# Reshaping a minibinder for a stress-response barrel protein

The target was a stress-response A/B barrel domain-containing protein.

Target sequence: MIFHQLRFKFRDETTEEQKEAVLARLRRTAAVESVSFATVGRRIGDSADDGLTHGYYVAIADLAALERYMYDPVHLEGDPYIVPHFDTLVIGPDVTDDPDPDLAAKIMEVNQRKLEDYPEWAELMATVPEVRIAL

Starting binder sequence: MTKEEKIKKAYEILDRFEKKAKEIKDKDPKFAAFLKVFALFVKQMGLNVLSEEKLDRRIEKYEKIEKQ

Predicted structure:
């Protein structure tokens, strides 16, 4: 099982109606066949510490499922309607109970291949004012 | 070159990707975005997880990307 998580904050200009539309699209991405279970929504409690108000959490059975998830048309076609509304996006940490010592290297290869196959996705991610890796 | 020296070299190339992305953002925004996001996702996993053989191939690939 691979647990993938994102935490984010909407841009100030994003309306409540737009937030609900983005969350609905994120839930569609989280419901693709390659995802075992998910939750998407508001942070419980206040966000005074880091300003991150929302989370996207998906559990994915294995590396093969992760690759299908990353290349899924629902995911790729949804991101143009989601990503422009992010002010801040924090990626991970991703965690696993998979004992494969090479899992991280294999995920790195899938990530690289996706960037080579979909350069427009890299451009989209680059529009987010702040993207960082969780510590 | 030791494994540690290869890791250091690879991170130095990724740091140059980030610097180059900032420098070329106005002239070549597509390649700037690619360099920035590529470096980010490599750093997400970290280079210490790679075998020495895989590090050699990645250094070669990163050097080719840098020359584009």
């Amino acid at each position: 099982m691979i647990f993938h998580q994102l935490r984010f904050k909407f841009r100030d200009e994003t309306t409540e109606e737009q937030k609900e539309a983005v969350l609905a699209r994120l839930r569609r991405t989280a419901a693709v066949e390659s995802v075992s279970f998910a939750t998407v929504g508001r942070r419980i409690g206040d966000s005074a510490d880091d300003g991150l108000t929302h989370g996207y959490y998906v559990a994915i059975a294995d590396l093969a499922a992760l690759e299908r998830y990353m290349y899924d048309p629902v995911h790729l076609e949804g991101d143009p309607y989601i990503v422009p509304h992010f002010d801040t996006l924090v990626i991970g940490p991703d965690v696993t109970d998979d004992p494969d010592p090479d899992l991280a290297a294999k995920i790195m290869e899938v990530n690289q291949r996706k960037l080579e196959d979909y350069p427009e996705w890299a451009e989209l991610m680059a529009t987010v004012p702040e993207v960082r890796i969780a510590l | 070159m030791t494994k540690e020296e290869k890791i250091k070299k690879a991170y130095e190339i990724l740091d140059r990707f980030e610097k180059k992305a900032k420098e070329i953002k106005d002239k070549d925004p597509k390649f700037a975005a690619f360099l920035k996001v590529f470096a980010l996702f490599v750093k997400q996993m970290g280079l210490n997880v790679l075998s020495e053989e895989k590090l050699d191939r990645r250094i070669e690939k990163y050097e080719k990307i840098e020359k584009q």

Every structure here, and every gain, loss or tie in binding, was a computational estimate rather than a measurement.

## The binder's second helix and its neighbours

The variant with F to M at position 41 and M to G at position 45 behaved as a weaker binder in the prediction, so the starting design remained the current lead. On the binder's second helix, F41 had rested against target I91, N111, L115 and W121, and M45 against target A104, I107 and M108. The variant could not be placed reliably, perhaps because it gave up too much nonpolar surface.

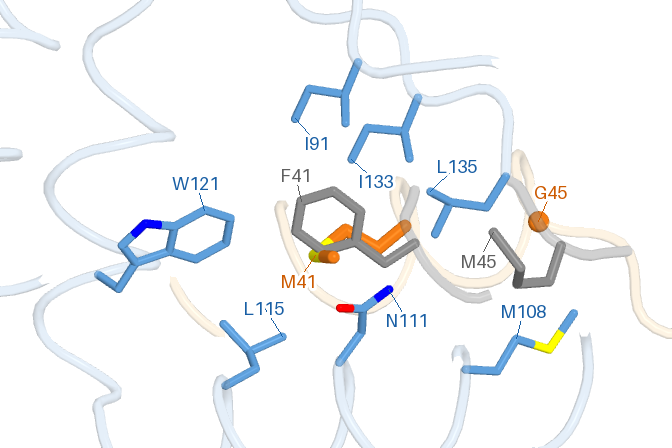
F to M at position 41 and M to G at position 45 near target I91, M108 and W121, with old side chains gray, new ones orange and target residues blue. The close-ups each come from a single predicted structure, whose polar contacts are dashed; only those that persist from model to model count as bonds in the text.

The K to E substitution at position 54 spared predicted affinity but was not kept. K54, on the third helix, had only grazed target D102 and A105. The glutamate settled against A105 but brought its negative charge close to target E109, effects that may have cancelled.

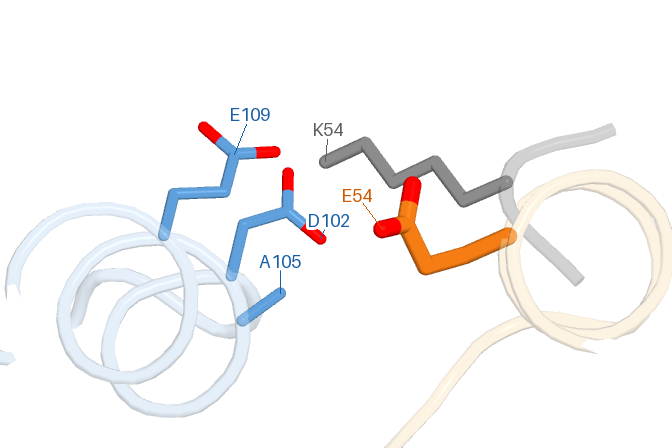
K to E at position 54, with target D102, A105 and E109.

With G to M at position 46, modelled binding suffered. This loop glycine had brushed target M108, and the much longer methionine made only glancing contact with target L135. Binder M45 also lost target A104 and I107, which may have outweighed new packing by binder V37 and F41.

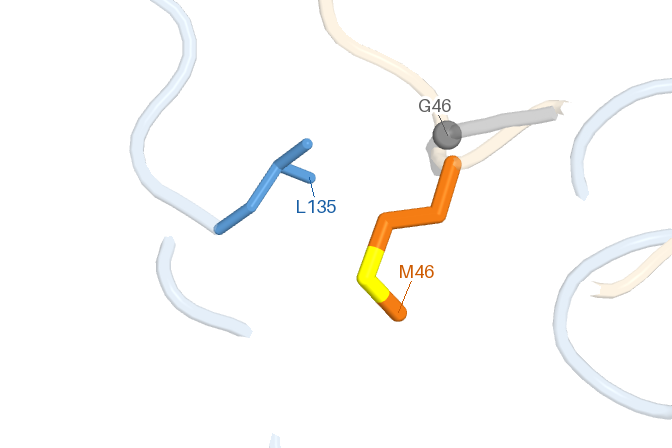
G to M at position 46, beside target L135.

Predicted engagement of the target by the variant with F to I at position 34 and L to K at position 40 waned, and no dependable bound structure emerged. Binder F34 had lain against target L115, and L40 against the target strand residues V131 and I133. Either losing the ring or putting a charge beside that nonpolar strand could have been responsible.

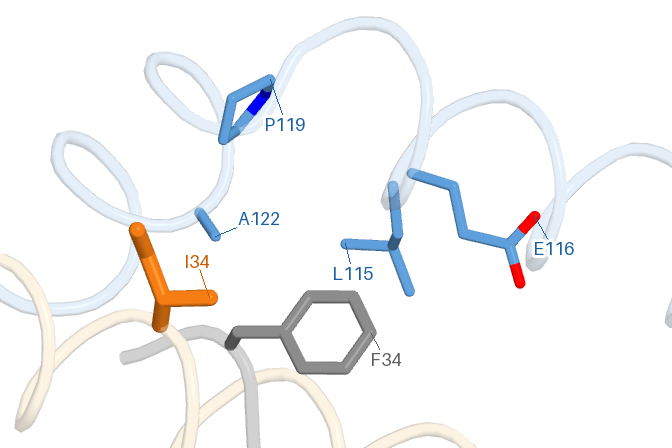
F to I at position 34, with target L115, E116, P119 and A122.

## The third helix, the loop and the target strand

Per the model, R to D at position 58 probably boosted affinity, and this variant became the current lead. The arginine had packed against target M108 and formed a salt bridge with E109, whereas the aspartate merely skimmed target Q112, so local contacts did not explain the gain. The second helix may have seated differently: binder V37 traded target L115 for M125 and A126, and F41 reached target I133.

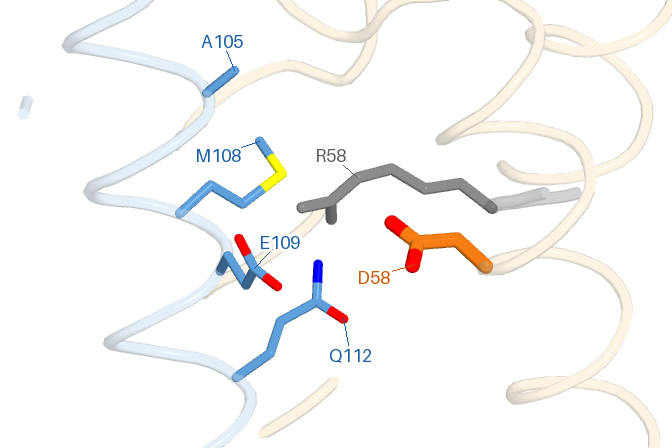
R to D at position 58, with target M108, E109 and Q112.

The computed consequence of L to V at position 40 with L to A at position 47 was greatly weakened binding, with no credible docking. Binder L40 had covered target V131 and I133, while L47 in the loop had hardly met target M108. Shortening both leucines may have cost packing at the interface or within the binder itself.

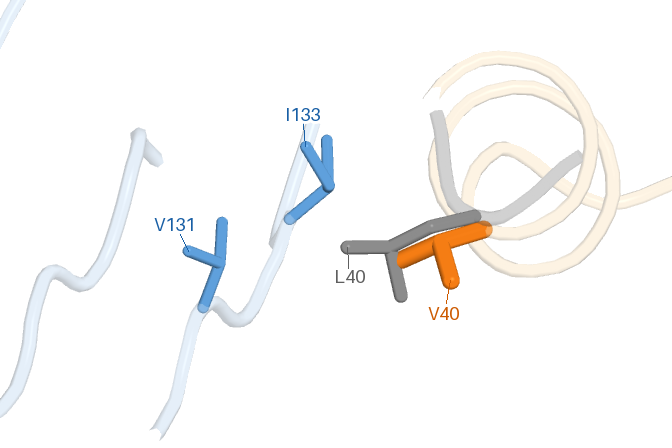
L to V at position 40, with target V131 and I133.

The variant with V to I at position 49 behaved as a poorer binder in the model. The loop valine had sat on target A104 and A105; isoleucine sat on A104 and M108. Binder M45 lost target N111 and binder Y62 lost target Q112, suggesting that even one extra carbon could disturb nearby packing.

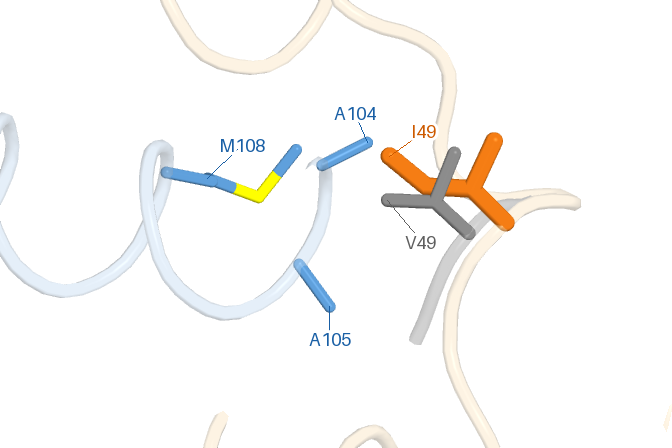
V to I at position 49, with target A104, A105 and M108.

Substituting L to W at position 47 and K to L at position 61 severely compromised predicted affinity and left the binder's placement uncertain. Binder K61 had hydrogen-bonded to target Q112 and formed a salt bridge with E116, neither of which a leucine side chain can do. A bulky tryptophan in the loop near target M108 may also have contributed.

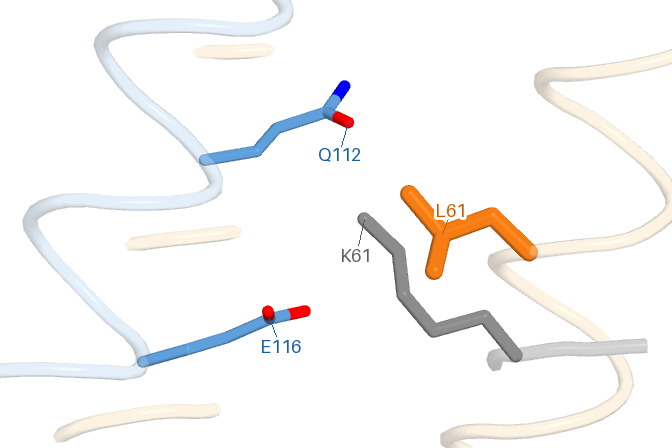
K to L at position 61, with target Q112 and E116.

With L to Q at position 40 and D to H at position 58, predicted binding improved, and both substitutions entered the current lead. Binder H58 hydrogen-bonded to target E109, plausibly suiting that acidic neighbour better than aspartate did. Q40 gave up the leucine's packing and only brushed target I133, while binder V42 gained target M108. This step could not apportion the credit.

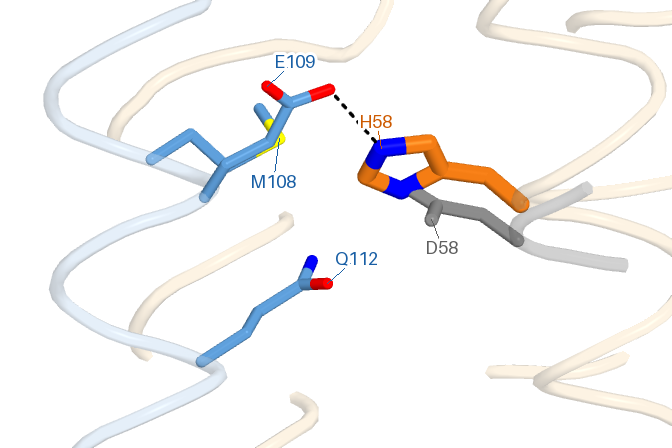
D to H at position 58, with target M108, E109 and Q112.

## Along the face of the second helix

Modelled engagement by the variant with F to W at position 34 and H to S at position 58 persisted about unchanged, and the current lead stayed. Binder F34 had touched target L115 and E116; tryptophan spread over E116, P119 and A122 and hydrogen-bonded to the L115 backbone. Serine lost the bond to target E109, so a gain at one site may have masked a loss at the other.

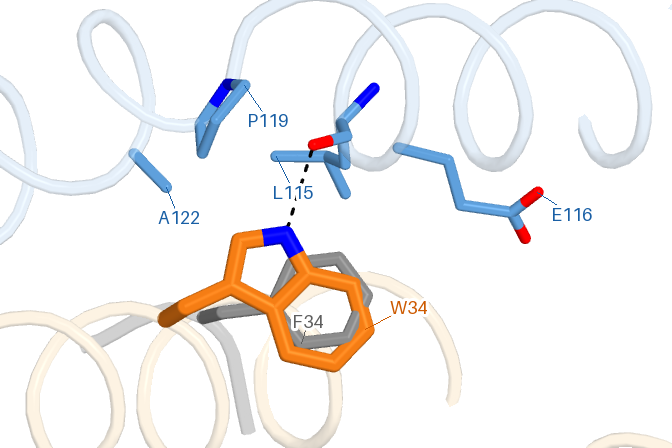
F to W at position 34, with target L115, E116, P119 and A122.

According to the model, A to E at position 33 probably lowered affinity, and by a wide margin. The alanine had fitted against target A122 and E123, whereas glutamate lay against A122 and A126. A charged group between two alanines, close to an acidic residue, was likely a poor match.

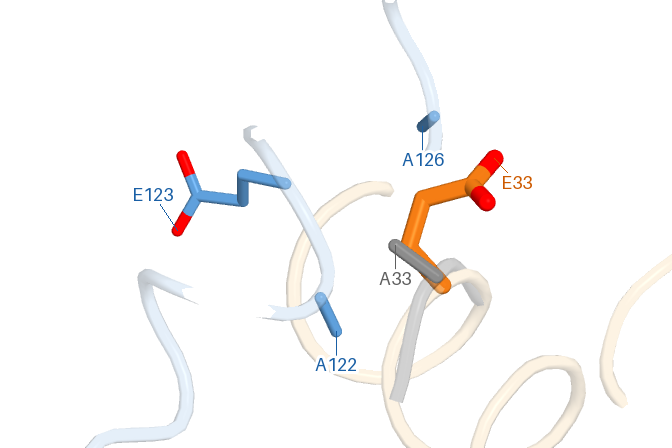
A to E at position 33, with target A122, E123 and A126.

The expected consequence of F to I at position 34 with F to Y at position 41 was much weaker binding. Binder residue 34 left target L115 and E116 for A122. Y41 kept target W121 and I133 and added N111, but carried a hydroxyl into largely nonpolar surroundings. Isoleucine at 34 had now appeared in two losing pairs, though never alone.

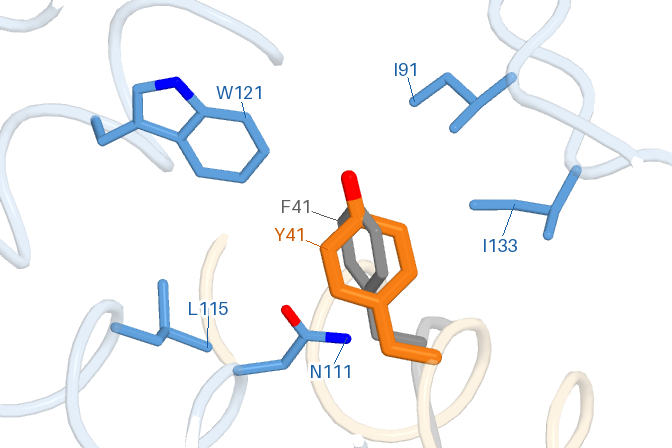
F to Y at position 41, with target N111, W121 and I133.

The variant with Q to L at position 40 and M to G at position 45 was predicted to bind about as well as the current lead and was not adopted. Leucine packed against target V131, while glycine surrendered the methionine's hold on target A104, I107 and M108. Either binder M45 was dispensable here or the leucine compensated.

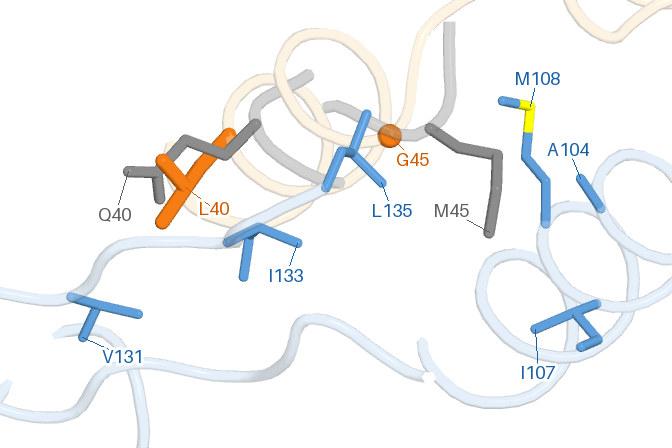
M to G at position 45 and Q to L at position 40, with target A104, M108, V131 and I133.

Substituting V to Y at position 42 and E to D at position 52 boosted predicted affinity, and the pair joined the current lead. Valine had reached only target M108 and Q112. Tyrosine extended that packing to N111 and L115, with hydrogen bonds to the N111 side chain and the backbone of N111 and Q112. Binder residue 52 had no lasting target contact in either form, making tyrosine the likelier contributor, although it was not tested alone.

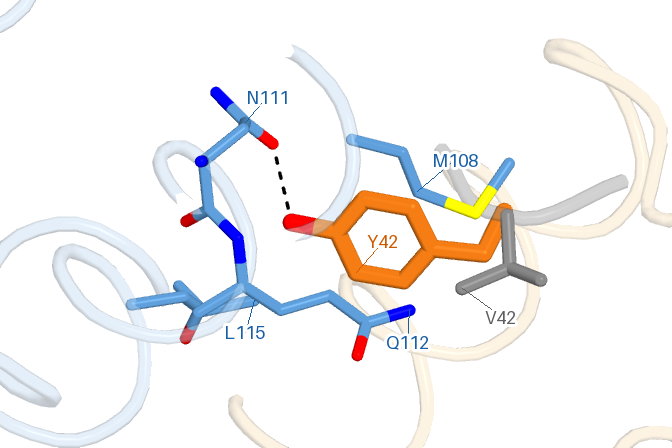
V to Y at position 42, with target M108, N111, Q112 and L115.

With F to Y at position 34 and F to D at position 38, computed binding suffered badly, and no trustworthy complex formed. Both binder phenylalanines had leaned on target L115, with F34 also meeting E116 and F38 meeting Q112. Replacing a ring with a short, charged group beside that leucine was a plausible cause.

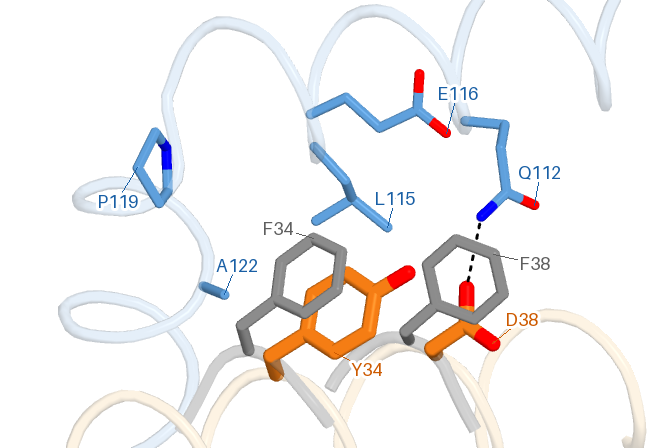
F to Y at position 34 and F to D at position 38, with target Q112, L115 and E116.

Predicted engagement by the variant with V to W at position 37 and K to N at position 61 waned sharply, leaving no convincing bound arrangement. Binder V37 had nestled among target L115, A122, M125 and A126, where tryptophan may not have fitted. Asparagine, being short and neutral, also could not replace the lysine's salt bridge to target E116.

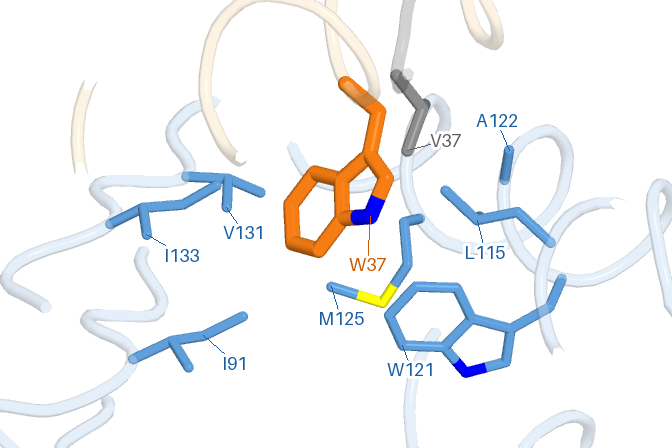
V to W at position 37, with target L115, W121, A122 and M125.

## The aromatic centre and the polar edge

Per the model, F to L at position 41 with K to Q at position 54 probably lowered affinity a great deal. In the current lead, F41 spanned target I91, W121, M125, V131 and I133; leucine retained only I133. Binder K54 by now formed salt bridges with target D102 and E109, which glutamine lost. Either loss could have mattered.

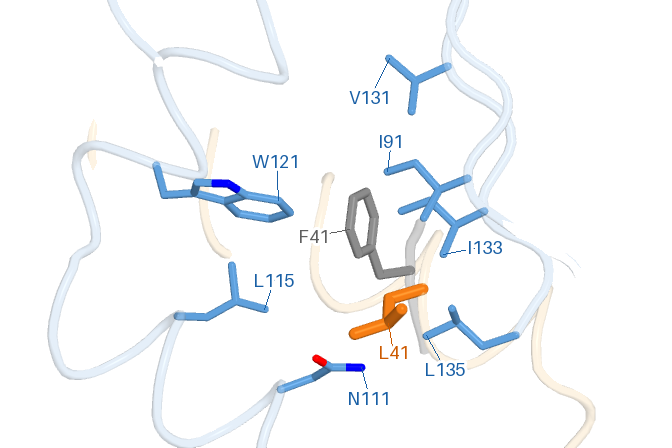
F to L at position 41, with target I91, W121, V131 and I133.

The modelled consequence of Y to V at position 42 with H to R at position 58, both returns to starting residues, was far weaker binding. Valine made no stable contact, forfeiting the tyrosine's packing and hydrogen bonds around target N111. Arginine touched target M108 and kept a hydrogen bond to Q112, but lacked the histidine's bond to E109.

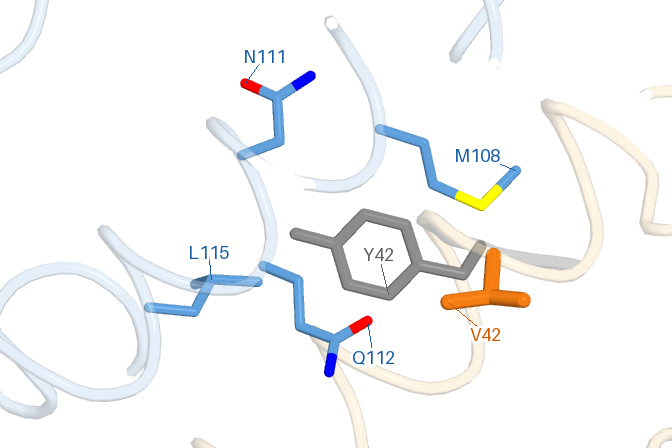
Y to V at position 42, with target M108, N111, Q112 and L115.

The variant with only H to D at position 58 behaved as a severely compromised binder in the prediction. Histidine had hydrogen-bonded to target E109 and Q112, while aspartate scarcely reached Q112, and binder Y42 lost its hydrogen bonds to target N111. Aspartate had beaten arginine in an earlier setting, but here histidine appeared to support a wider polar network that aspartate could not.

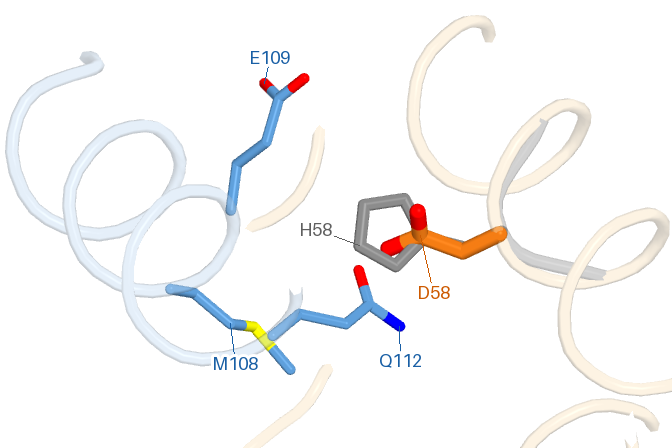
H to D at position 58, with target M108, E109 and Q112.

## The whole interface

The best design carried L to Q at position 40, V to Y at position 42, E to D at position 52 and R to H at position 58. It was predicted to bind far better than the start, with a confidently modelled interface.

Final binder sequence: MTKEEKIKKAYEILDRFEKKAKEIKDKDPKFAAFLKVFAQFYKQMGLNVLSDEKLDRHIEKYEKIEKQ

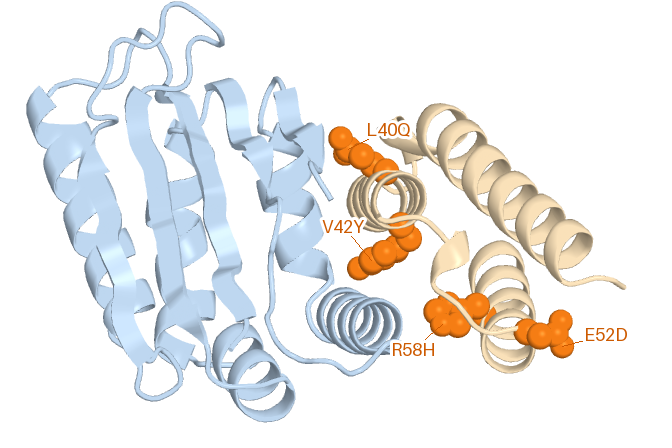
The final complex, with the target pale blue, the binder pale orange and side chains that differ from the start as orange spheres.

The predictions favoured a largely nonpolar face on the binder's second helix: phenylalanine at 41 against target I91, W121 and I133, aromatic rings at 34 and 38 around target L115, and compact residues at 33 and 37. At 42 they favoured tyrosine, which combined packing with hydrogen bonds around target N111 and Q112. Most of these preferences came from paired substitutions and so remain inferences. Positions 40 and 45 showed some latitude, tolerating leucine and glycine together.

On the third helix, the predictions favoured polar partners for the target's acidic edge: histidine at 58 for target E109 and Q112, lysine at 61 for E116 and, less certainly, lysine at 54 for D102 and E109.

Single substitutions argued most directly against glutamate at binder position 33, aspartate in place of histidine at 58, and added bulk at loop positions 46 and 49. The pairs also argued against shrinking the aromatic residues, enlarging V37 or removing the charge of K61.